# Reading an antibody interface on TonB

The binder covers a patch of strands, with neighbouring loops and one face of a helix, on the C-terminal domain of TonB from Haemophilus ducreyi. All structures and binding outcomes here are computed predictions, not laboratory measurements.

Target sequence: KAALQRALQHRANNAYPAREKMMRKTGVVTLGFTISPSGKLIDVTVLNSSGNQNLDAAAVQAAEATKVAPPPIGFPPNVTVPIKFSIQ

Starting antibody Fv: VH: QVQLVQSGAEVKKPGASVKVSCKAFGYTFTDYYMHWVRQAPGQGLEWVGWIDTYSGETRYAQKFQGRVTMTRDTSISTAYMELSRLRSDDTAVYYCARRRRGQPSALDSWGQGTMVTVSS VL: DIQMTQSPSSVSASVGDRVTIACQASQYISNKVNWYQQRPGKAPQLLIYKASNLHSGVPSRFSGSGSGTDFTLTINSLQPEDFATYYCQQGYSIPITFGGGTKLEIK

The two are predicted to dock like this:
């Protein structure tokens, strides 16, 4: 799970919307999803909004573009991950 | 063959509590979230919350936070919704509806509904 | 919360007609819109998921389209069993929210 959070955070950082970054808009988006047998993140849902719809969308798109190793046996079927958009 | 069967209609006084059950047939209960959605007479659909039937984890709409409790018993494939401190505006049909984890997040099977009437 | 605005609130049509129902989200929701049919006195039933995918067993005269904020449900060649109320629903964020409904009545 820690490797998953690092991968998501890295992809989200690279997808930080330019307008929001320039205006110094920050926040935390909490996402829920399932990891498929092929390692895709599916059924991505915003569980807690950052308060900024563009930051939320960036987090969702980052998650939907992320592929990870197939989950091990016994891995929880649902995953909740916070994604932080911050300056510096 | 998939079927969600809910408990029968309830008439309650203001201030009481109600517990509605939803028994699942024809599928693996823990592969699906169970949502609860209500519909006041002549009105549209309002989400109450969900329970992850595998873990027991819940999320509730803010207006119900503190008054609703969702539980499940995996040994009998049954989900429950309990709503406390009932008011007349809680009068509605309460539906359970399943959502497959890891599939399109749509409510693909619904129970028949449970009418809850709150009157003095 | 994301508001879903449905139009029209009601429509009167004849068997064989084509009907289009619109649904607009108050913000971007990708393609995460589902459509439901509710007959009087019955529970809703899923028709379309993720904007355009037909749920198993739903007749091909039903179709959905849209992305972002604007979505439509289309019924080609109305049948007598299609007279019901239709709801859109967003699955993008909690709380999940429904449109106000469109009642389809026989002319």
């Amino acid at each position: 799970k820690a490797a998953l959070q690092r991968a998501l955070q890295h992809r989200a950082n690279n997808a930080y919307p330019a307008r929001e970054k320039m205006m110094r808009k920050t926040g935390v988006v909490t996402l829920g999803f399932t990891i498929s047998p092929s390692g895709k993140l599916i059924d991505v849902t915003v569980l807690n909004s950052s308060g900024n719809q563009n930051l939320d969308a960036a987090a969702v798109q980052a998650a939907e573009a992320t592929k990870v190793a197939p989950p091990p046996i016994g891995f929880p079927p649902n995953v909740t991950v916070p994604i932080k958009f911050s300056i510096q | 063959q998939v079927q969600l069967v809910q408990s029968g209609a309830e008439v309650k006084k203001p201030g009481a509590s109600v517990k509605v059950s939803c028994k699942a047939f024809g599928y693996t209960f823990t592969d699906y979230y169970m949502h609860w959605v209500r519909q006041a007479p002549g009105q549209g659909l309002e989400w109450v919350g969900w329970i992850d039937t595998y873990s027991g984890e819940t999320r509730y709409a803010q207006k119900f936070q503190g008054r609703v409790t969702m539980t499940r018993d995996t040994s009998i494939s049954t989900a429950y919704m309990e709503l406390s401190r009932l008011r007349s505006d809680d009068t509605a049909v309460y539906y359970c509806a399943r959502r497959r984890r890891g599939q399109p997040s749509a409510l693909d099977s619904w129970g028949q509904g449970t009418m809850v009437t709150v009157s003095s | 919360d994301i508001q879903m605005t449905q139009s029209p609130s009601s429509v009167s049509a004849s068997v064989g007609d084509r009907v289009t129902i619109a649904c607009q989200a108050s913000q971007y929701i990708s393609n995460k819109v589902n459509w439901y049919q509710q007959r009087p006195g019955k529970a809703p039933q899923l028709l379309i998921y993720k904007a355009s995918n037909l749920h198993s067993g739903v007749p091909s005269r039903f179709s959905g389209s849209g992305s972002g904020t604007d979505f439509t449900l289309t019924i080609n060649s109305l049948q007598p069993e299609d007279f019901a109320t239709y709801y859109c629903q967003q699955g993008y964020s909690i709380p999940i929210t429904f449109g106000g409904g469109t009642k389809l009545e026989i002319k």

Binder residues are marked HC (heavy chain) or LC (light chain) and numbered sequentially along each chain; all others belong to TonB. Each variant is built from and compared with the reference, the best design so far.

## 1. HC Y54E, HC S105P, LC I96L

Do these mutations make the association less stable?

Result: Yes, predicted stability falls. HC E54 loses the tyrosine's packing on TonB P77, and HC P105 lacks the hydroxyl for serine's hydrogen bond to D43. Either loss could contribute. LC position 96 makes no lasting contact before or after.

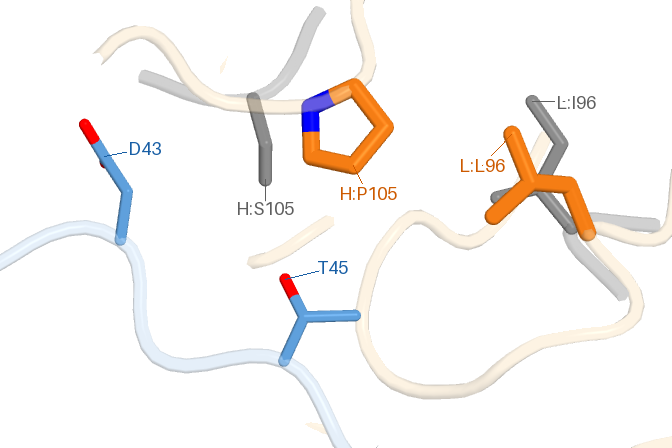
HC S105P and LC I96L with TonB D43 and T45, showing old side chains in gray, new ones in orange and target residues in blue. Each close-up shows one of several predicted models, with close polar atoms joined by dashes; the discussion ignores those that don't recur across predictions.

## 2. LC S93E

How does this mutation affect affinity?

Result: Predicted affinity decreases. The glutamate still rests against TonB V46 but brings negative charge close to D56, so repulsion is a likely cause. The starting design remains the reference.

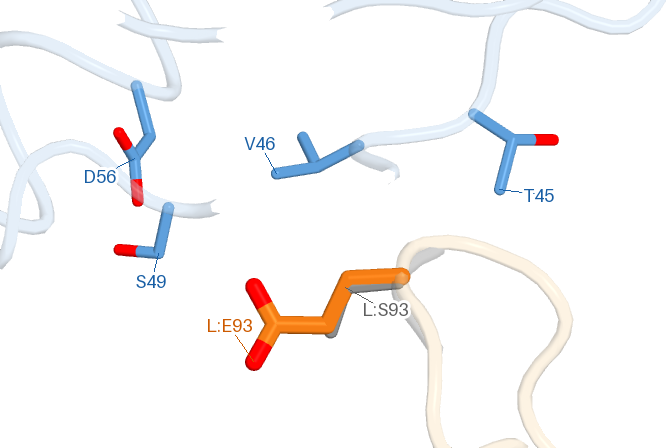
LC S93E with TonB T45, V46, S49 and D56.

## 3. HC R100K, HC P104L, HC S105H, LC I94L

Does this combination tend to improve or spoil binding?

Result: It improves predicted binding and becomes the reference. HC L104 gains a backbone hydrogen bond to TonB D43, plausibly because leucine has the amide hydrogen that proline lacks. HC H105 exchanges serine's bond to D43 for hydrogen bonding and packing with T45. The other two positions keep their contacts, though no mutation can be credited alone.

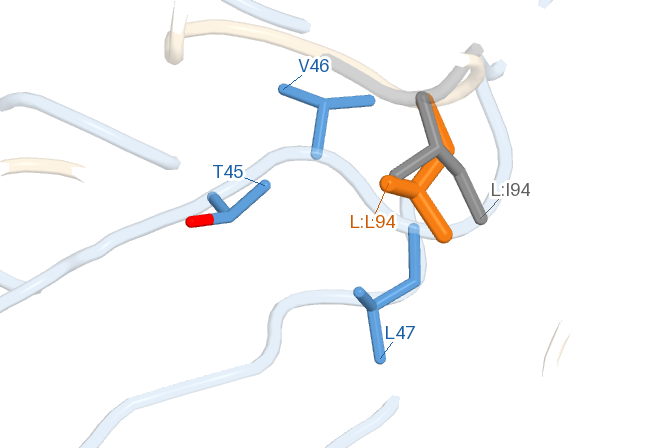
LC I94L with TonB T45, V46 and L47.

## 4. HC Y54Q, HC R101E, LC Y92F, LC S93T

If the binder carried these mutations, would binding get stronger?

Result: No, it is predicted to weaken greatly. HC Q54 only grazes TonB P76 and P77, where tyrosine nestles, and HC E101 loses arginine's slight contact with acidic D43. Losing the ring and reversing the charge may outweigh the light chain's added contacts with V46.

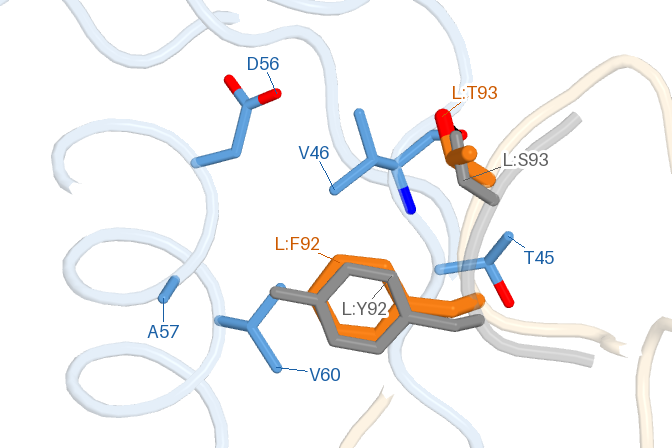
LC Y92F and LC S93T with TonB T45, V46, D56, A57 and V60.

## 5. HC M34I, HC T53P, HC L107I

Do these mutations weaken binding?

Result: No, predicted binding looks unaffected, and the reference stays. None of these positions holds a contact with TonB before or after. Elsewhere, gains at P77, N78 and L47 may offset lost backbone bonds to D43.

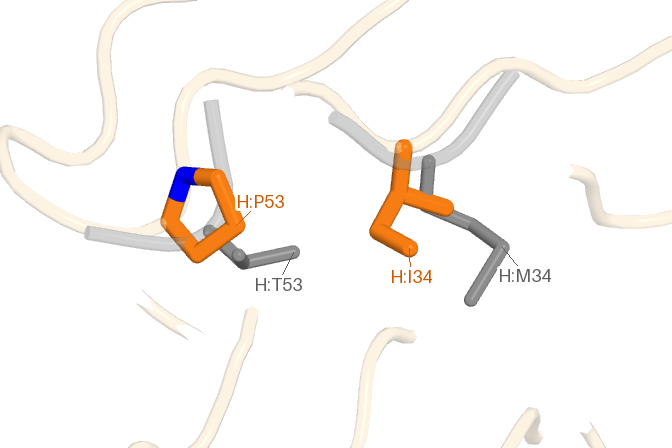
HC M34I and HC T53P, with no TonB residue near enough to draw.

## 6. HC R101W, HC L104P, LC S93T, LC L94I

Does this set make the association less stable?

Result: Yes, the modelled association is far less stable. HC W101 gains packing on TonB T34, S36 and I42, LC T93 adds a bond to V46, and LC I94 keeps leucine's contacts. However, HC P104 cannot donate a backbone hydrogen bond to D43, and HC G102 loses its own, which may explain the decline.

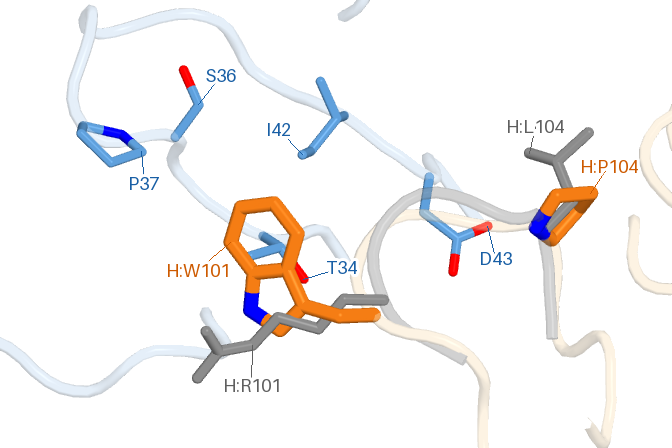
HC R101W and HC L104P with TonB T34, S36, P37, I42 and D43.

## 7. HC Y54I, HC R101Y, HC L104H, LC L94F

What effect do these mutations have on affinity?

Result: Computed affinity decreases. HC Y101 reaches TonB P77 and N78, and HC H104 keeps the backbone bond to D43, but HC I54 loses P76. LC F94 adds contact with T45 while HC W50 loses L47, perhaps through crowding by the new ring.

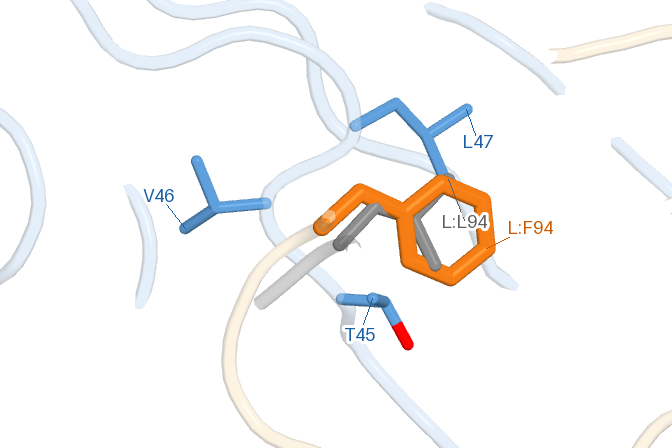
LC L94F with TonB T45, V46 and L47.

## 8. HC M34I, HC R99S, LC I96L

Do these substitutions tend to improve or spoil binding?

Result: They improve predicted binding and are carried forward. HC R99 only brushes TonB D43 in the reference, and none of the new residues steadily touches the target. The benefit may be indirect, since HC R101 now lies against T34 and LC L94 against T45.

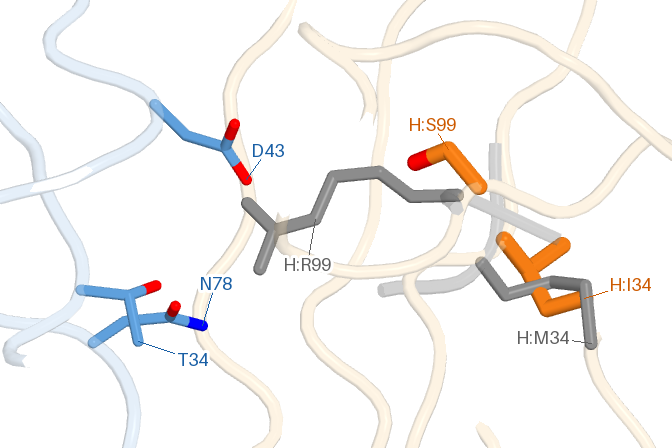
HC R99S and HC M34I with TonB T34, D43 and N78.

## 9. HC E57I, HC R101N, LC Y92N

Would binding get stronger with these mutations?

Result: No, it is expected to become much weaker. LC N92 keeps its backbone bond to TonB V46 but loses the ring's packing on V46 and V60, while HC I57 gives up a faint contact with T80. The binder shifts, and HC N101 bonds to F33, N78 and V79. That apparently cannot make up for the lost packing and the broken bonds from HC Y33 and HC D52 to N78.

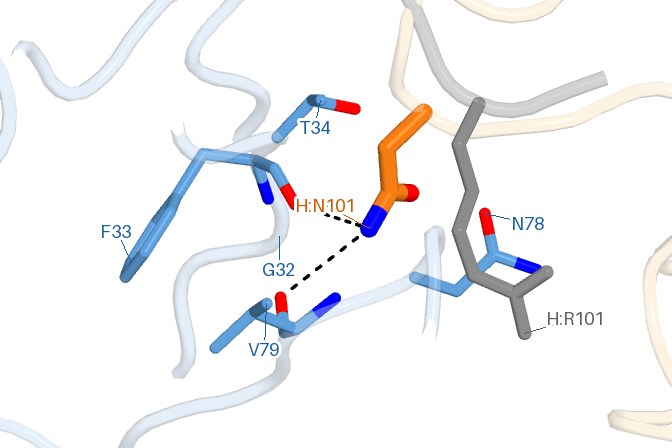
HC R101N with TonB G32, F33, T34, N78 and V79, the old binder laid onto the new pose.

## 10. HC Y33F, HC Y54R, LC L94A

Does this combination weaken binding?

Result: Yes, predicted binding drops sharply. HC F33 has no hydroxyl to bond with TonB N78, HC R54 loses the packing on P77, and LC A94 no longer reaches the side chains of T45 and L47. The pose shifts, possibly because several supports go at once.

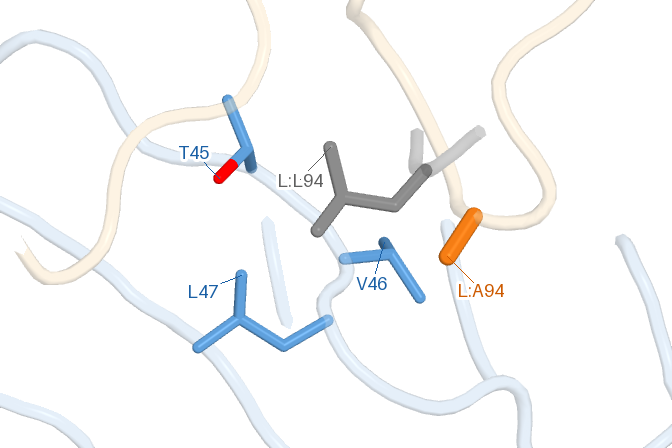
LC L94A with TonB T45, V46 and L47.

## 11. HC L107I

Does this mutation alone make the association less stable?

Result: No, predicted stability rises slightly, making this the reference. Neither side chain steadily contacts TonB. HC Y54 gains packing on P76 while HC Y33 loses its bond to N78, so the contacts offer no clear explanation.

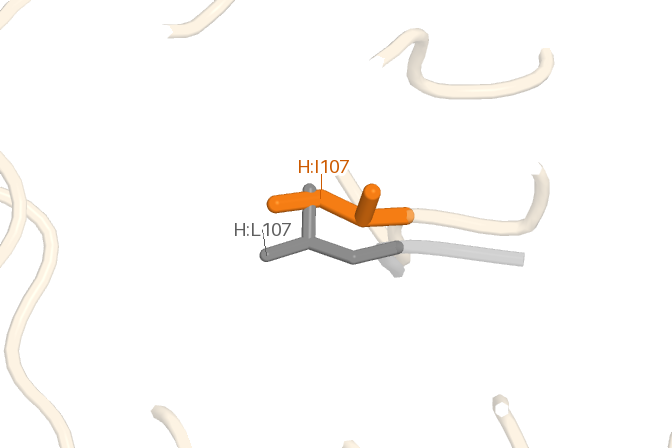
HC L107I, with no TonB residue near enough to draw.

## 12. HC Y33S, HC Y54M, LC S93W

How does affinity respond to these mutations?

Result: Predicted affinity decreases greatly. The binder cannot be placed reliably, so its new contacts are unknown. In the reference, the tyrosines cover TonB P76, P77 and N78, and LC S93 bonds to the V46 backbone. Removing both rings and replacing a small serine with tryptophan could disturb both areas.

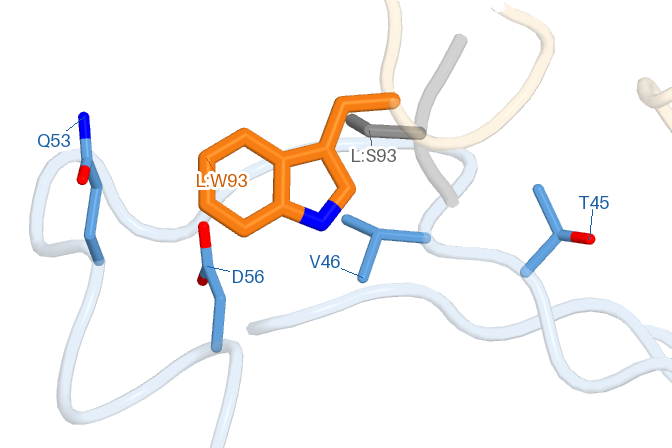
LC S93W with TonB T45, V46, Q53 and D56.

## 13. LC Y92F

Does this substitution tend to improve or spoil binding?

Result: It seems to do neither in the prediction and is not kept. Phenylalanine preserves the backbone bond to TonB V46 and the packing on V60, and also rests on V46 and A57. The hydroxyl appears dispensable on this nonpolar patch.

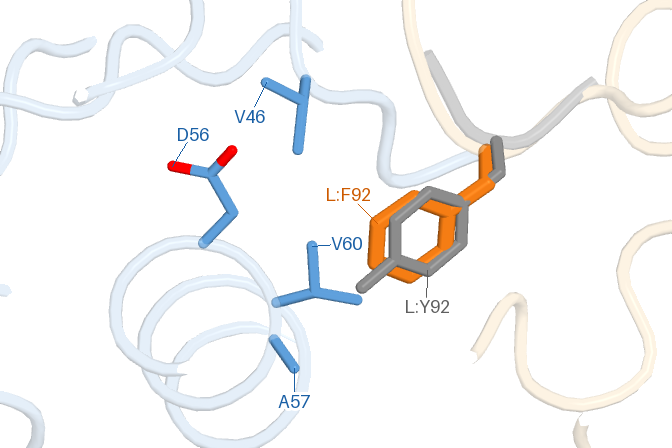
LC Y92F with TonB V46, D56, A57 and V60.

## 14. HC W50F

If the binder carried this mutation, would binding get stronger?

Result: No, it is predicted to weaken. Tryptophan lies against TonB L47, whereas phenylalanine makes no lasting contact, probably because its smaller ring falls short. HC Y54 also loses its packing on P77.

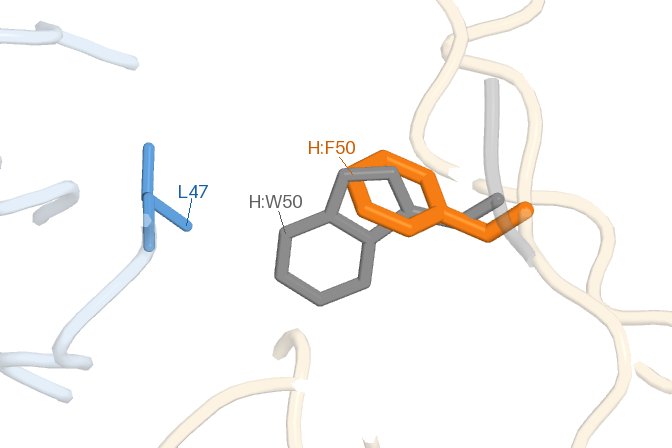
HC W50F with TonB L47.

## 15. LC Q27N

Does this mutation weaken binding?

Result: No, modelled binding is about the same, and the reference stays. The shorter amide still meets TonB Q53, suggesting that either length fits.

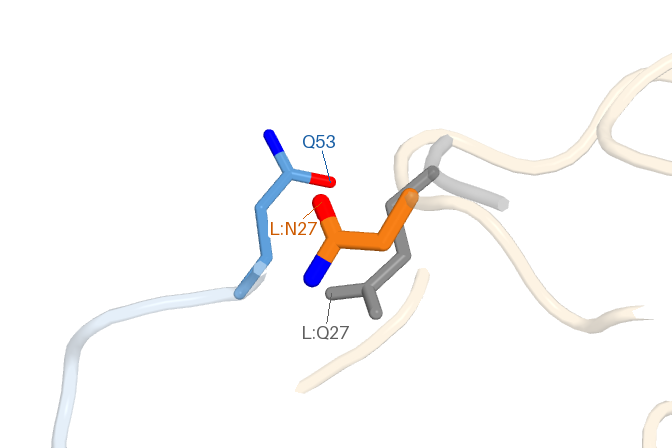
LC Q27N with TonB Q53.

## 16. HC Y33L, HC D52Y, HC G102N

Do these mutations make the association less stable?

Result: Yes, predicted stability falls steeply. HC L33 only skims TonB N78, and HC Y52 lies against P77 and N78 without aspartate's hydrogen bond. HC N102 touches I42 but loses glycine's backbone bond to D43. HC W50 and HC R59 also leave L47, suggesting wider disruption.

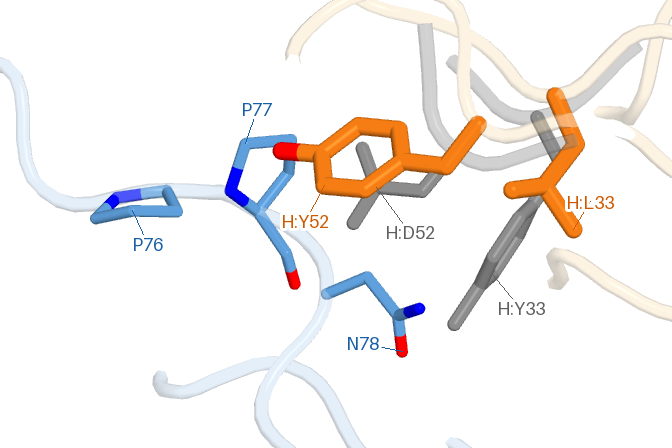
HC D52Y and HC Y33L with TonB P76, P77 and N78.

## What TonB wants from a binder

The best design is variant 11, predicted to bind far better than the start. It carries HC M34I, HC R99S, HC R100K, HC P104L, HC S105H, HC L107I, LC I94L and LC I96L.

Final sequence: VH: QVQLVQSGAEVKKPGASVKVSCKAFGYTFTDYYIHWVRQAPGQGLEWVGWIDTYSGETRYAQKFQGRVTMTRDTSISTAYMELSRLRSDDTAVYYCARSKRGQLHAIDSWGQGTMVTVSS VL: DIQMTQSPSSVSASVGDRVTIACQASQYISNKVNWYQQRPGKAPQLLIYKASNLHSGVPSRFSGSGSGTDFTLTINSLQPEDFATYYCQQGYSLPLTFGGGTKLEIK

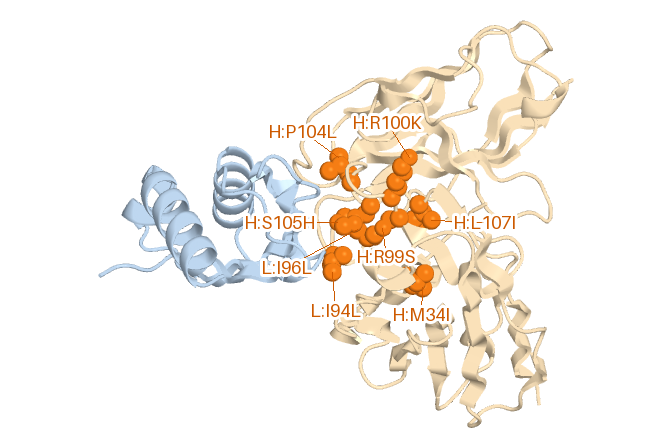
The final complex, with TonB in pale blue, the binder in pale orange and side chains that differ from the start as orange spheres.

Along the target's strand, the predictions favor backbone bonds from LC 92 and LC 94 to V46, surrounded by nonpolar packing: an aromatic ring at LC 92 against V60, and leucine at LC 94 and tryptophan at HC 50 against L47. LC K32, never varied, bonds to the V44 backbone and pairs with E64.

They also favor backbone bonds from HC 102–104 to D43, with glycine at HC 102, and histidine at HC 105 against T45. At the P76–N78 loop, they favor tyrosines at HC 33 and HC 54 and aspartate at HC 52.

The predictions argue most directly against negative charge at LC 93 and a smaller ring at HC 50. Proline at HC 104, alanine at LC 94 and loss of the rings at HC 54 or LC 92 also look unfavorable, though that evidence comes from combined mutations.